Interviewer: The binder covers a patch of helix and loop on a Streptomyces phosphopantetheine-binding protein, where hydrophobic side chains lie among mostly acidic charges.

The target sequence is: MVAHAPTVTSEMILRLIRSQIPDIFAERPLSEDADLWQAGMDSLSSVAVVVAVEEEYDVEFPDELLTREVFSSAAAISAAVRGLVD

The starting design, a 66-residue minibinder, is: SIAAVKRALREIHDTLLPEIAREVRREAPGSDTEADIQARIFAELFKAMKPIVREGTKEMRRLAAQ

Predicted complex (target, then binder):
């Protein structure tokens, strides 16, 4: 283990998203690049994901990262979180 | 109940979103595109809803622990 928390991965983010919006995973797993909005995430559930991510990784997203694009996939979210914790 | 908390969060969201949208459009410079306006609405909604959702999540966890 590195001297600090392990690097945030898309898989970690997918597990967190599943915990918040299990319905969008009901029929099949989503890849890290799957578009979450097309999968069924809406503006309210996206806030739930933001809150869960901020709590899990002890970060606060600055306003410029609170965008539809950043929250469009687990890969995009994990990249944003890595930028905040690094 | 957990279902009641989820319904309350949805109701609050549905009340705030049109209010935020109205305010953002009222303040928008005439040069803003529709994409600019939607991005600002999205950011303002996140800022308003985060503490509300945080409290709702705490309440749901409390109820689940009973």
């Amino acid at each position: 283990m590195v001297a600090h928390a392990p690097t945030v991965t898309s898989e970690m983010i997918l597990r967190l998203i599943r915990s918040q919006i299990p319905d969008i995973f009901a029929e099949r797993p989503l890849s890290e690049d799957a578009d979450l909005w097309q999968a069924g995430m809406d503006s309210l559930s996206s806030v739930a994901v933001v809150v869960a991510v901020e709590e899990e990784y002890d970060v606060e997203f600055p306003d410029e990262l609170l965008t539809r694009e950043v929250f469009s996939s687990a890969a995009a979210i994990s990249a944003a979180v890595r930028g905040l914790v690094d | 109940s957990i279902a009641a908390v989820k319904r309350a969060l949805r109701e609050i969201h549905d009340t705030l979103l049109p209010e935020i949208a109205r305010e953002v459009r009222r303040e928008a410079p005439g040069s803003d595109t529709e994409a600019d306006i939607q991005a600002r609405i999205f950011a303002e909604l996140f800022k308003a809803m985060k503490p509300i959702v945080r409290e709702g999540t705490k309440e749901m966890r409390r109820l689940a622990a009973q």

How should we read each mutant's outcome?

Designer: Every structure and every effect on binding here is computed, not measured. Each mutant is built on the working design, the best so far, and compared with it.

Interviewer: Take R to K at position 10, in the binder's first helix. The arginine forms a salt bridge with target D42 and rests against target L44.

Designer: That mutant comes out behind in the prediction. Lysine loses the bridge and only grazes L44, so positive charge alone seems insufficient without arginine's reach.

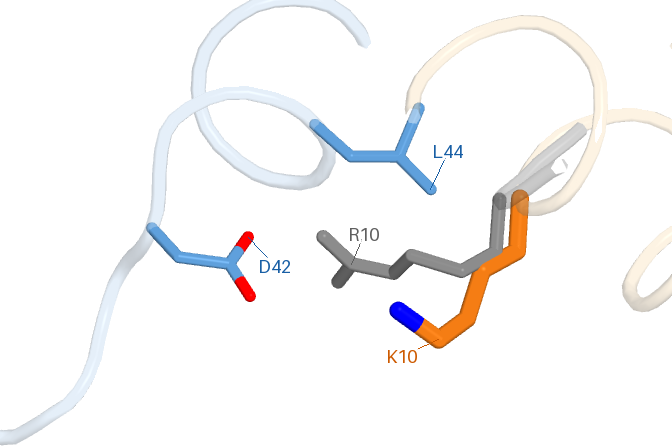
R to K at position 10 near target D42 and L44, with the old side chain gray, the new one orange and target residues blue. Throughout, dashed lines are the polar contacts of just the one model drawn; a bond that most other predictions lack is treated as absent in the text.

Interviewer: What about M to L at position 49, where the second helix meets target V47?

Designer: The prediction is about level, so methionine stays. Leucine also touches V47, suggesting either hydrophobic side chain serves.

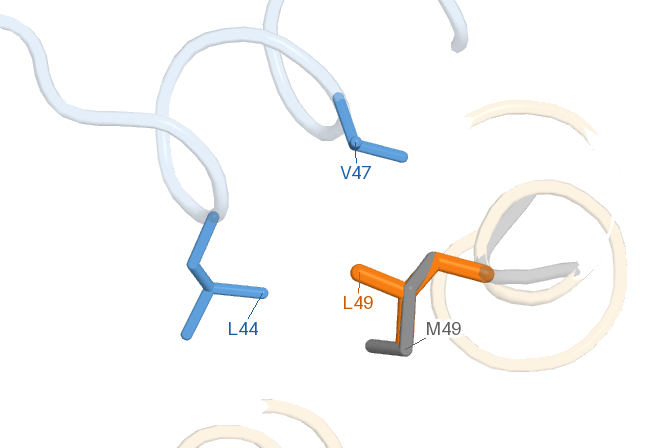
M to L at position 49, with target L44 and V47.

Interviewer: On the same helix, R to N at position 54 replaces a salt-bridge partner of target E54.

Designer: It falls behind. Asparagine touches target V51, but it is short and neutral, and that contact probably cannot replace the charge pair.

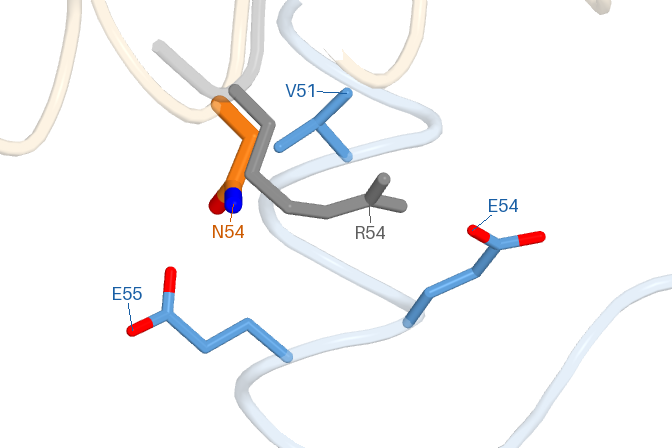
R to N at position 54, beside target V51, E54 and E55.

Interviewer: And H to S at position 13? This first-helix histidine hydrogen-bonds to target S43 and lies against target L44.

Designer: The prediction puts it far behind. Serine still touches L44, but the hydrogen bond is gone, likely because its hydroxyl cannot reach as far.

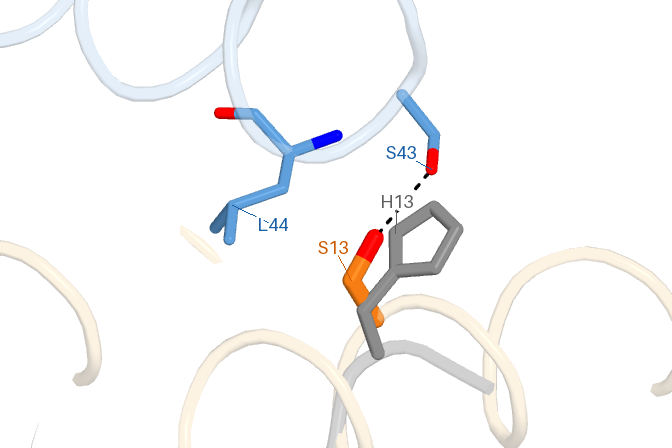
H to S at position 13, with target S43 and L44.

Interviewer: How does V to I at position 53 fare? The second-helix valine nestles against target V47, A48 and V51.

Designer: It comes out behind. Isoleucine touches the same residues, so the contacts don't explain it; perhaps the extra carbon crowds a snug site.

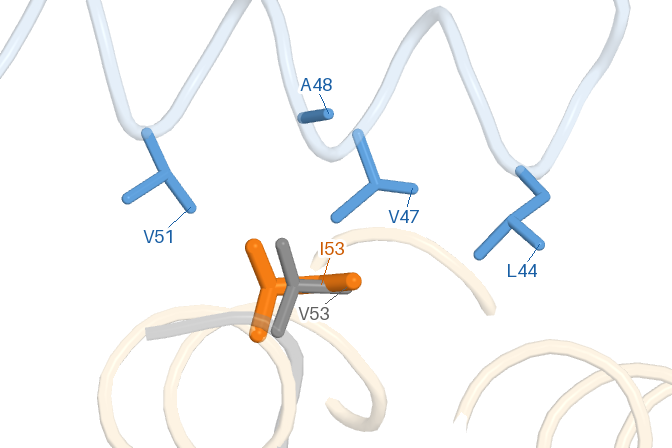
V to I at position 53, among target L44, V47, A48 and V51.

Interviewer: Return to the arginine contacting target D42 and L44, with R to Y at position 10.

Designer: This mutant trails the working design. Tyrosine covers L44 but cannot form the salt bridge. Lysine loses that too, which points to the bridge as arginine's advantage.

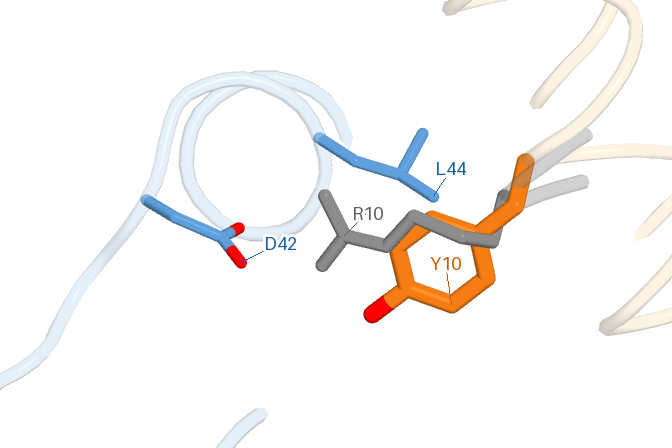
R to Y at position 10, with target D42 and L44.

Interviewer: Next door, L to V at position 9 changes a leucine that only brushes target L44.

Designer: It lands behind, with the same marginal contact. The interface offers no explanation, though valine's branching near the backbone generally suits helices less well.

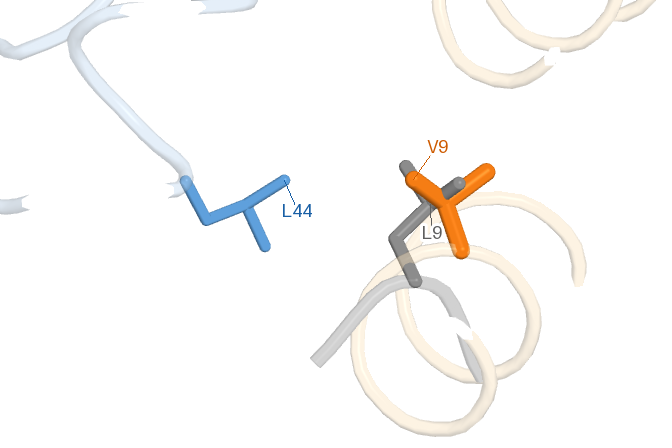
L to V at position 9, near target L44.

Interviewer: What of L to Y at position 45, a second-helix residue that hardly reaches target S43?

Designer: It comes out about even, and leucine stays. Tyrosine settles against target S43 and V47, while binder H13 loses its hydrogen bond to S43. Gain and loss may cancel.

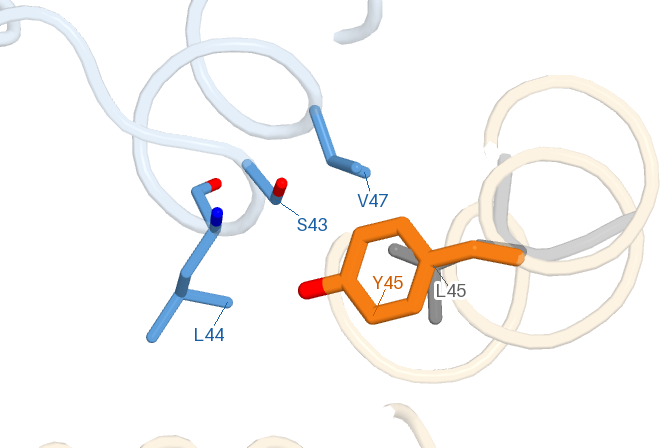
L to Y at position 45, beside target S43, L44 and V47.

Interviewer: Nearby is K to R at position 47, where lysine leans on target D63.

Designer: The prediction hardly moves, so lysine remains. Arginine makes a salt bridge with D63, but may add little where a positive charge already sits.

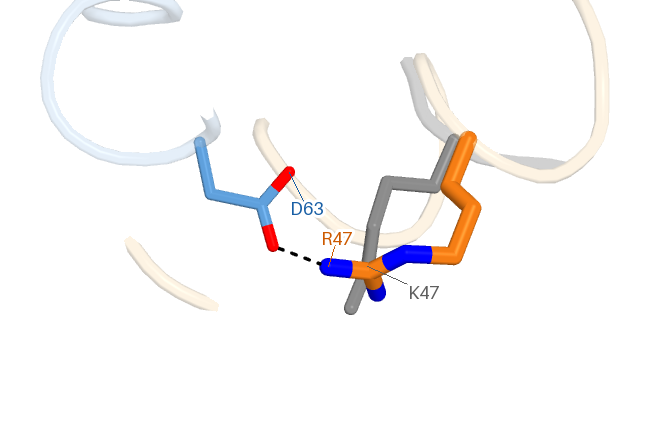
K to R at position 47, with target D63.

Interviewer: Consider F to H at position 46. This second-helix phenylalanine contacts target S46, V47, V50 and L66.

Designer: It comes out ahead in the prediction and becomes the working design. Histidine gives up L66, keeps the other contacts and hydrogen-bonds to target S46. A ring that also partners the serine's hydroxyl seems to suit this partly polar spot.

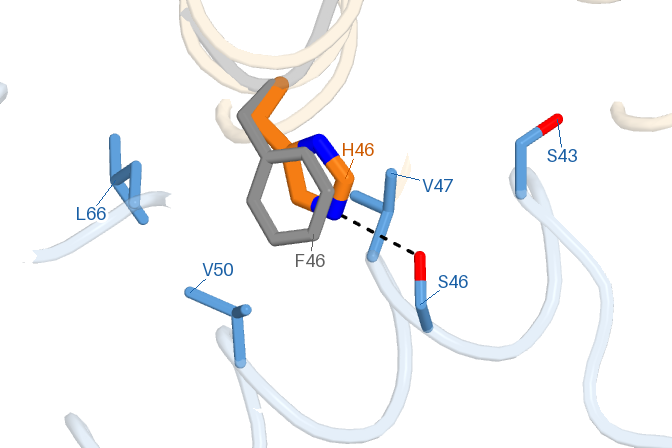
F to H at position 46, among target S43, S46, V47, V50 and L66.

Interviewer: Toward that helix's end, R to K at position 61 replaces an arginine paired with target E55.

Designer: The two are about level, and arginine is retained. Lysine makes no lasting target contact, so this peripheral salt bridge probably contributes little.

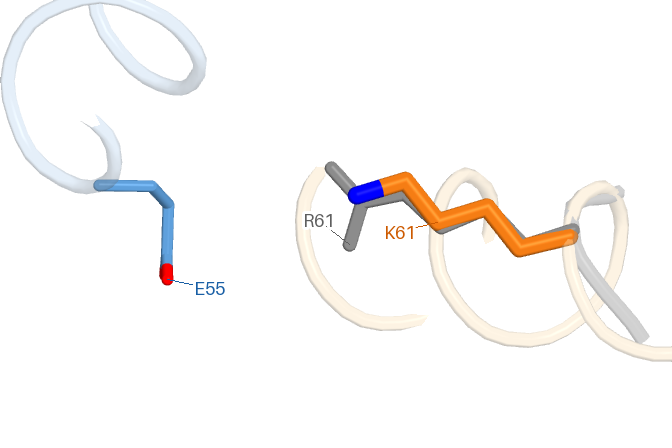
R to K at position 61, with target E55.

Interviewer: What happens with F to D at position 42? Here the second helix sets a phenylalanine against target W37, L66, T67 and R68.

Designer: The mutant drops far behind. Aspartate scarcely reaches R68, and binder K47 loses contact with target D63. A small charged group apparently cannot replace broad hydrophobic packing, even near an arginine.

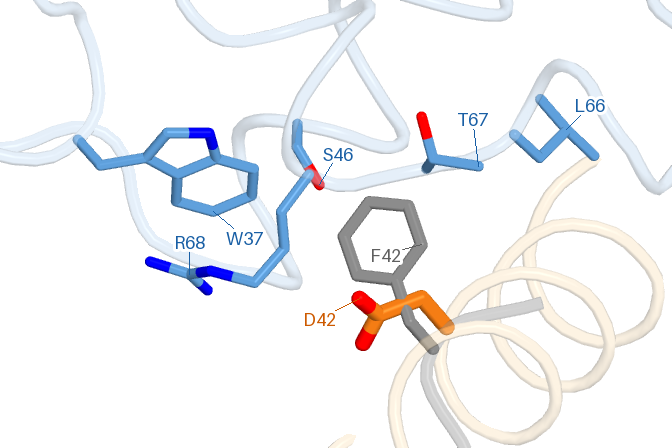
F to D at position 42, with target W37, S46, L66, T67 and R68.

Interviewer: And F to T at position 42, replacing the same ring in that pocket?

Designer: Also far behind. Threonine retains only target R68, and binder H46 no longer packs against target S46. It is probably too small to fill the space.

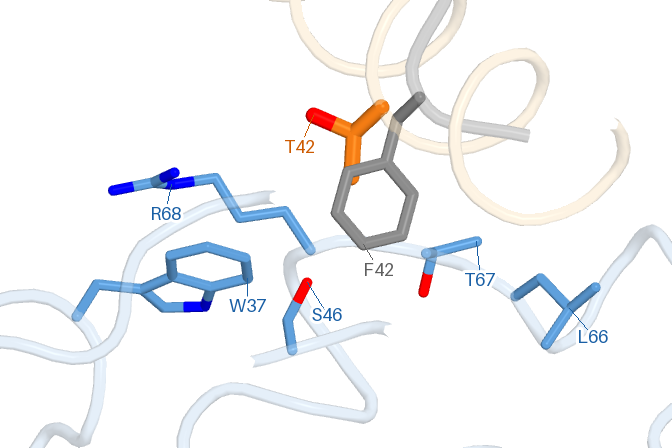
F to T at position 42, beside target W37, S46, L66, T67 and R68.

Interviewer: F to Y at position 42 adds a hydroxyl to the ring between target W37 and the loop.

Designer: That comes out behind. Tyrosine keeps the ring's contacts and hydrogen-bonds to target S46, but binder K47 parts from target D63. Accommodating the hydroxyl may cost more than the bond returns.

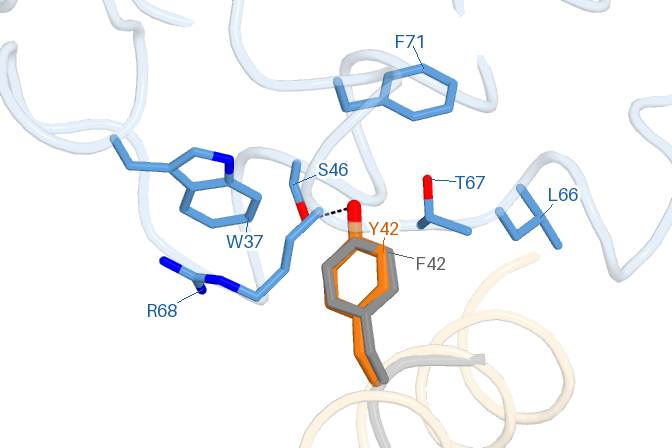
F to Y at position 42, with target W37, S46, L66, T67, R68 and F71.

Interviewer: One residue along is A to L at position 43, where alanine just skims target L66.

Designer: The prediction places it ahead, and it joins H46 in the working design. Leucine lies against target D63 and L66, although binder K50 loses contact with target V50. The larger side chain likely fills spare room beside the target loop.

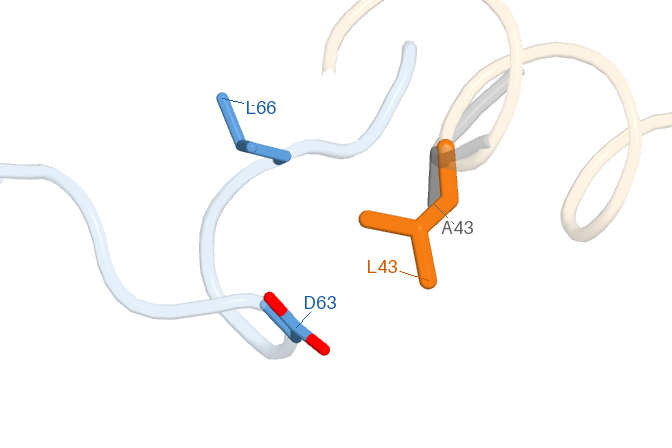
A to L at position 43, with target D63 and L66.

Interviewer: On that background, what about F to L at position 42, again replacing the ring against target W37, L66, T67 and R68?

Designer: It is roughly level, so phenylalanine stays. Leucine keeps W37 and R68; binder L45 gains contact with target S43, while binder H46 loses target V50. Hydrophobic bulk reaching W37 may suffice, at least with binder L43 covering L66.

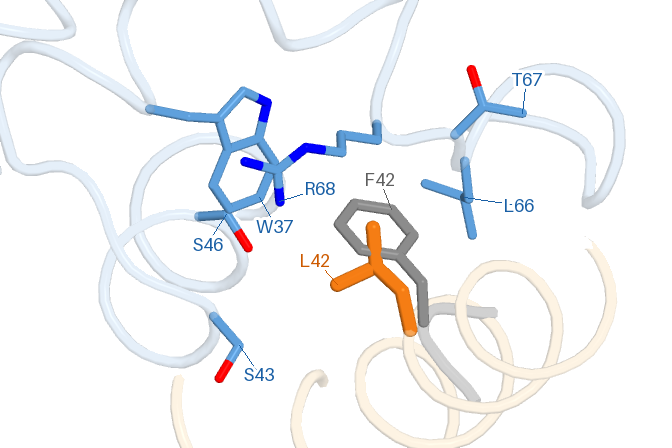
F to L at position 42, among target W37, S43, S46, L66, T67 and R68.

Interviewer: And F to G at position 42, leaving that pocket without a side chain?

Designer: It comes out far behind, and the binder shifts. Glycine only grazes target S43, S46 and V47. Binder A35 now meets target W37 and Q38, and binder D36 pairs with target R68. However, binder R10 loses its bridge to target D42, L43 its contact with target D63, and H46 its hydrogen bond to target S46. Bulk here appears to anchor the whole arrangement.

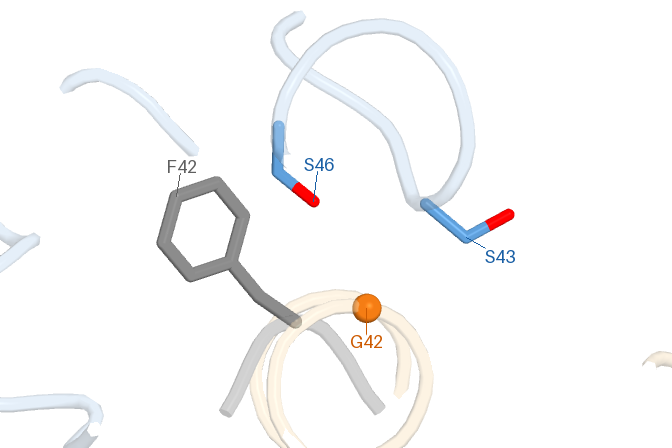
F to G at position 42 near target S43 and S46, with the old binder laid onto the new pose.

Interviewer: How about D to E at position 36, a second-helix residue with no stable target contact in the working design?

Designer: The prediction is essentially unchanged, and aspartate stays. Glutamate finds no partner either, presumably leaving the interface as it is.

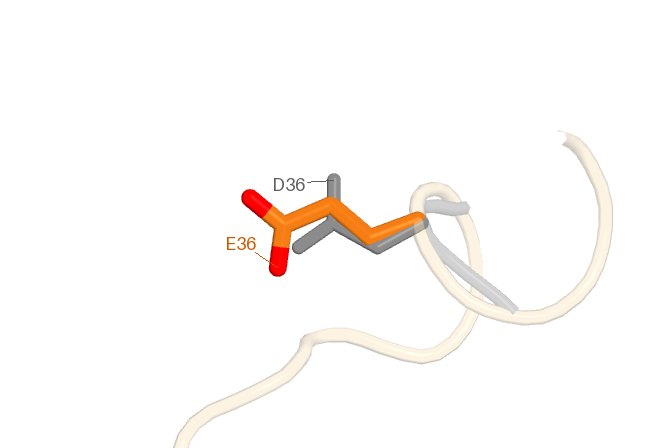
D to E at position 36, with no target residue close enough to draw.

Interviewer: And D to A at position 32, in the binder's loop, also clear of the target?

Designer: It comes out about even and is not kept. Alanine likewise makes no steady contact, so this charge seems unimportant to the interface.

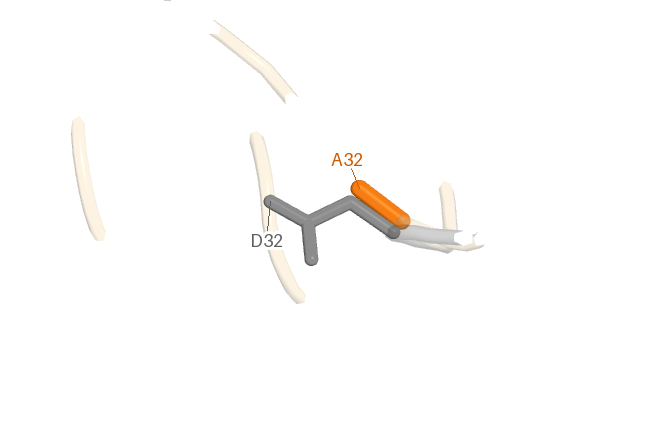
D to A at position 32, with no target residue near enough to show.

Interviewer: Which design is best overall?

Designer: The one carrying F to H at position 46 and A to L at position 43. It comes out far ahead of the start, with a confidently predicted interface.

Its sequence is: SIAAVKRALREIHDTLLPEIAREVRREAPGSDTEADIQARIFLELHKAMKPIVREGTKEMRRLAAQ

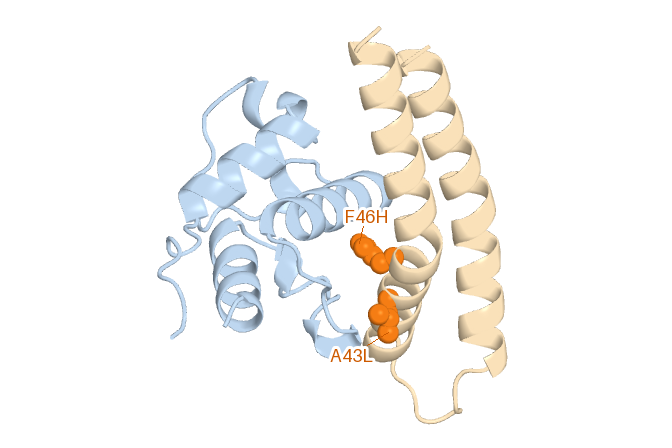
The final complex, with the target pale blue, the binder pale orange and the changed side chains, L43 and H46, as orange spheres.

Interviewer: What does this target want from a binder?

Designer: The predictions favor a bulky hydrophobic residue at binder position 42, phenylalanine or leucine, against target W37, with leucine at 43 covering target D63 and L66. They favor histidines at 13 and 46, hydrogen-bonding to target S43 and S46 respectively, and arginines at 10 and 54, pairing with target D42 and E54. Valine at 53 suits the patch of target V47, A48 and V51.

Binder positions 32, 36, 45, 47, 49 and 61 tolerate the mutations tried. The predictions argue most strongly against small side chains at 42 and serine at 13, and also against losing either favored arginine, or placing tyrosine at 42, isoleucine at 53 or valine at 9.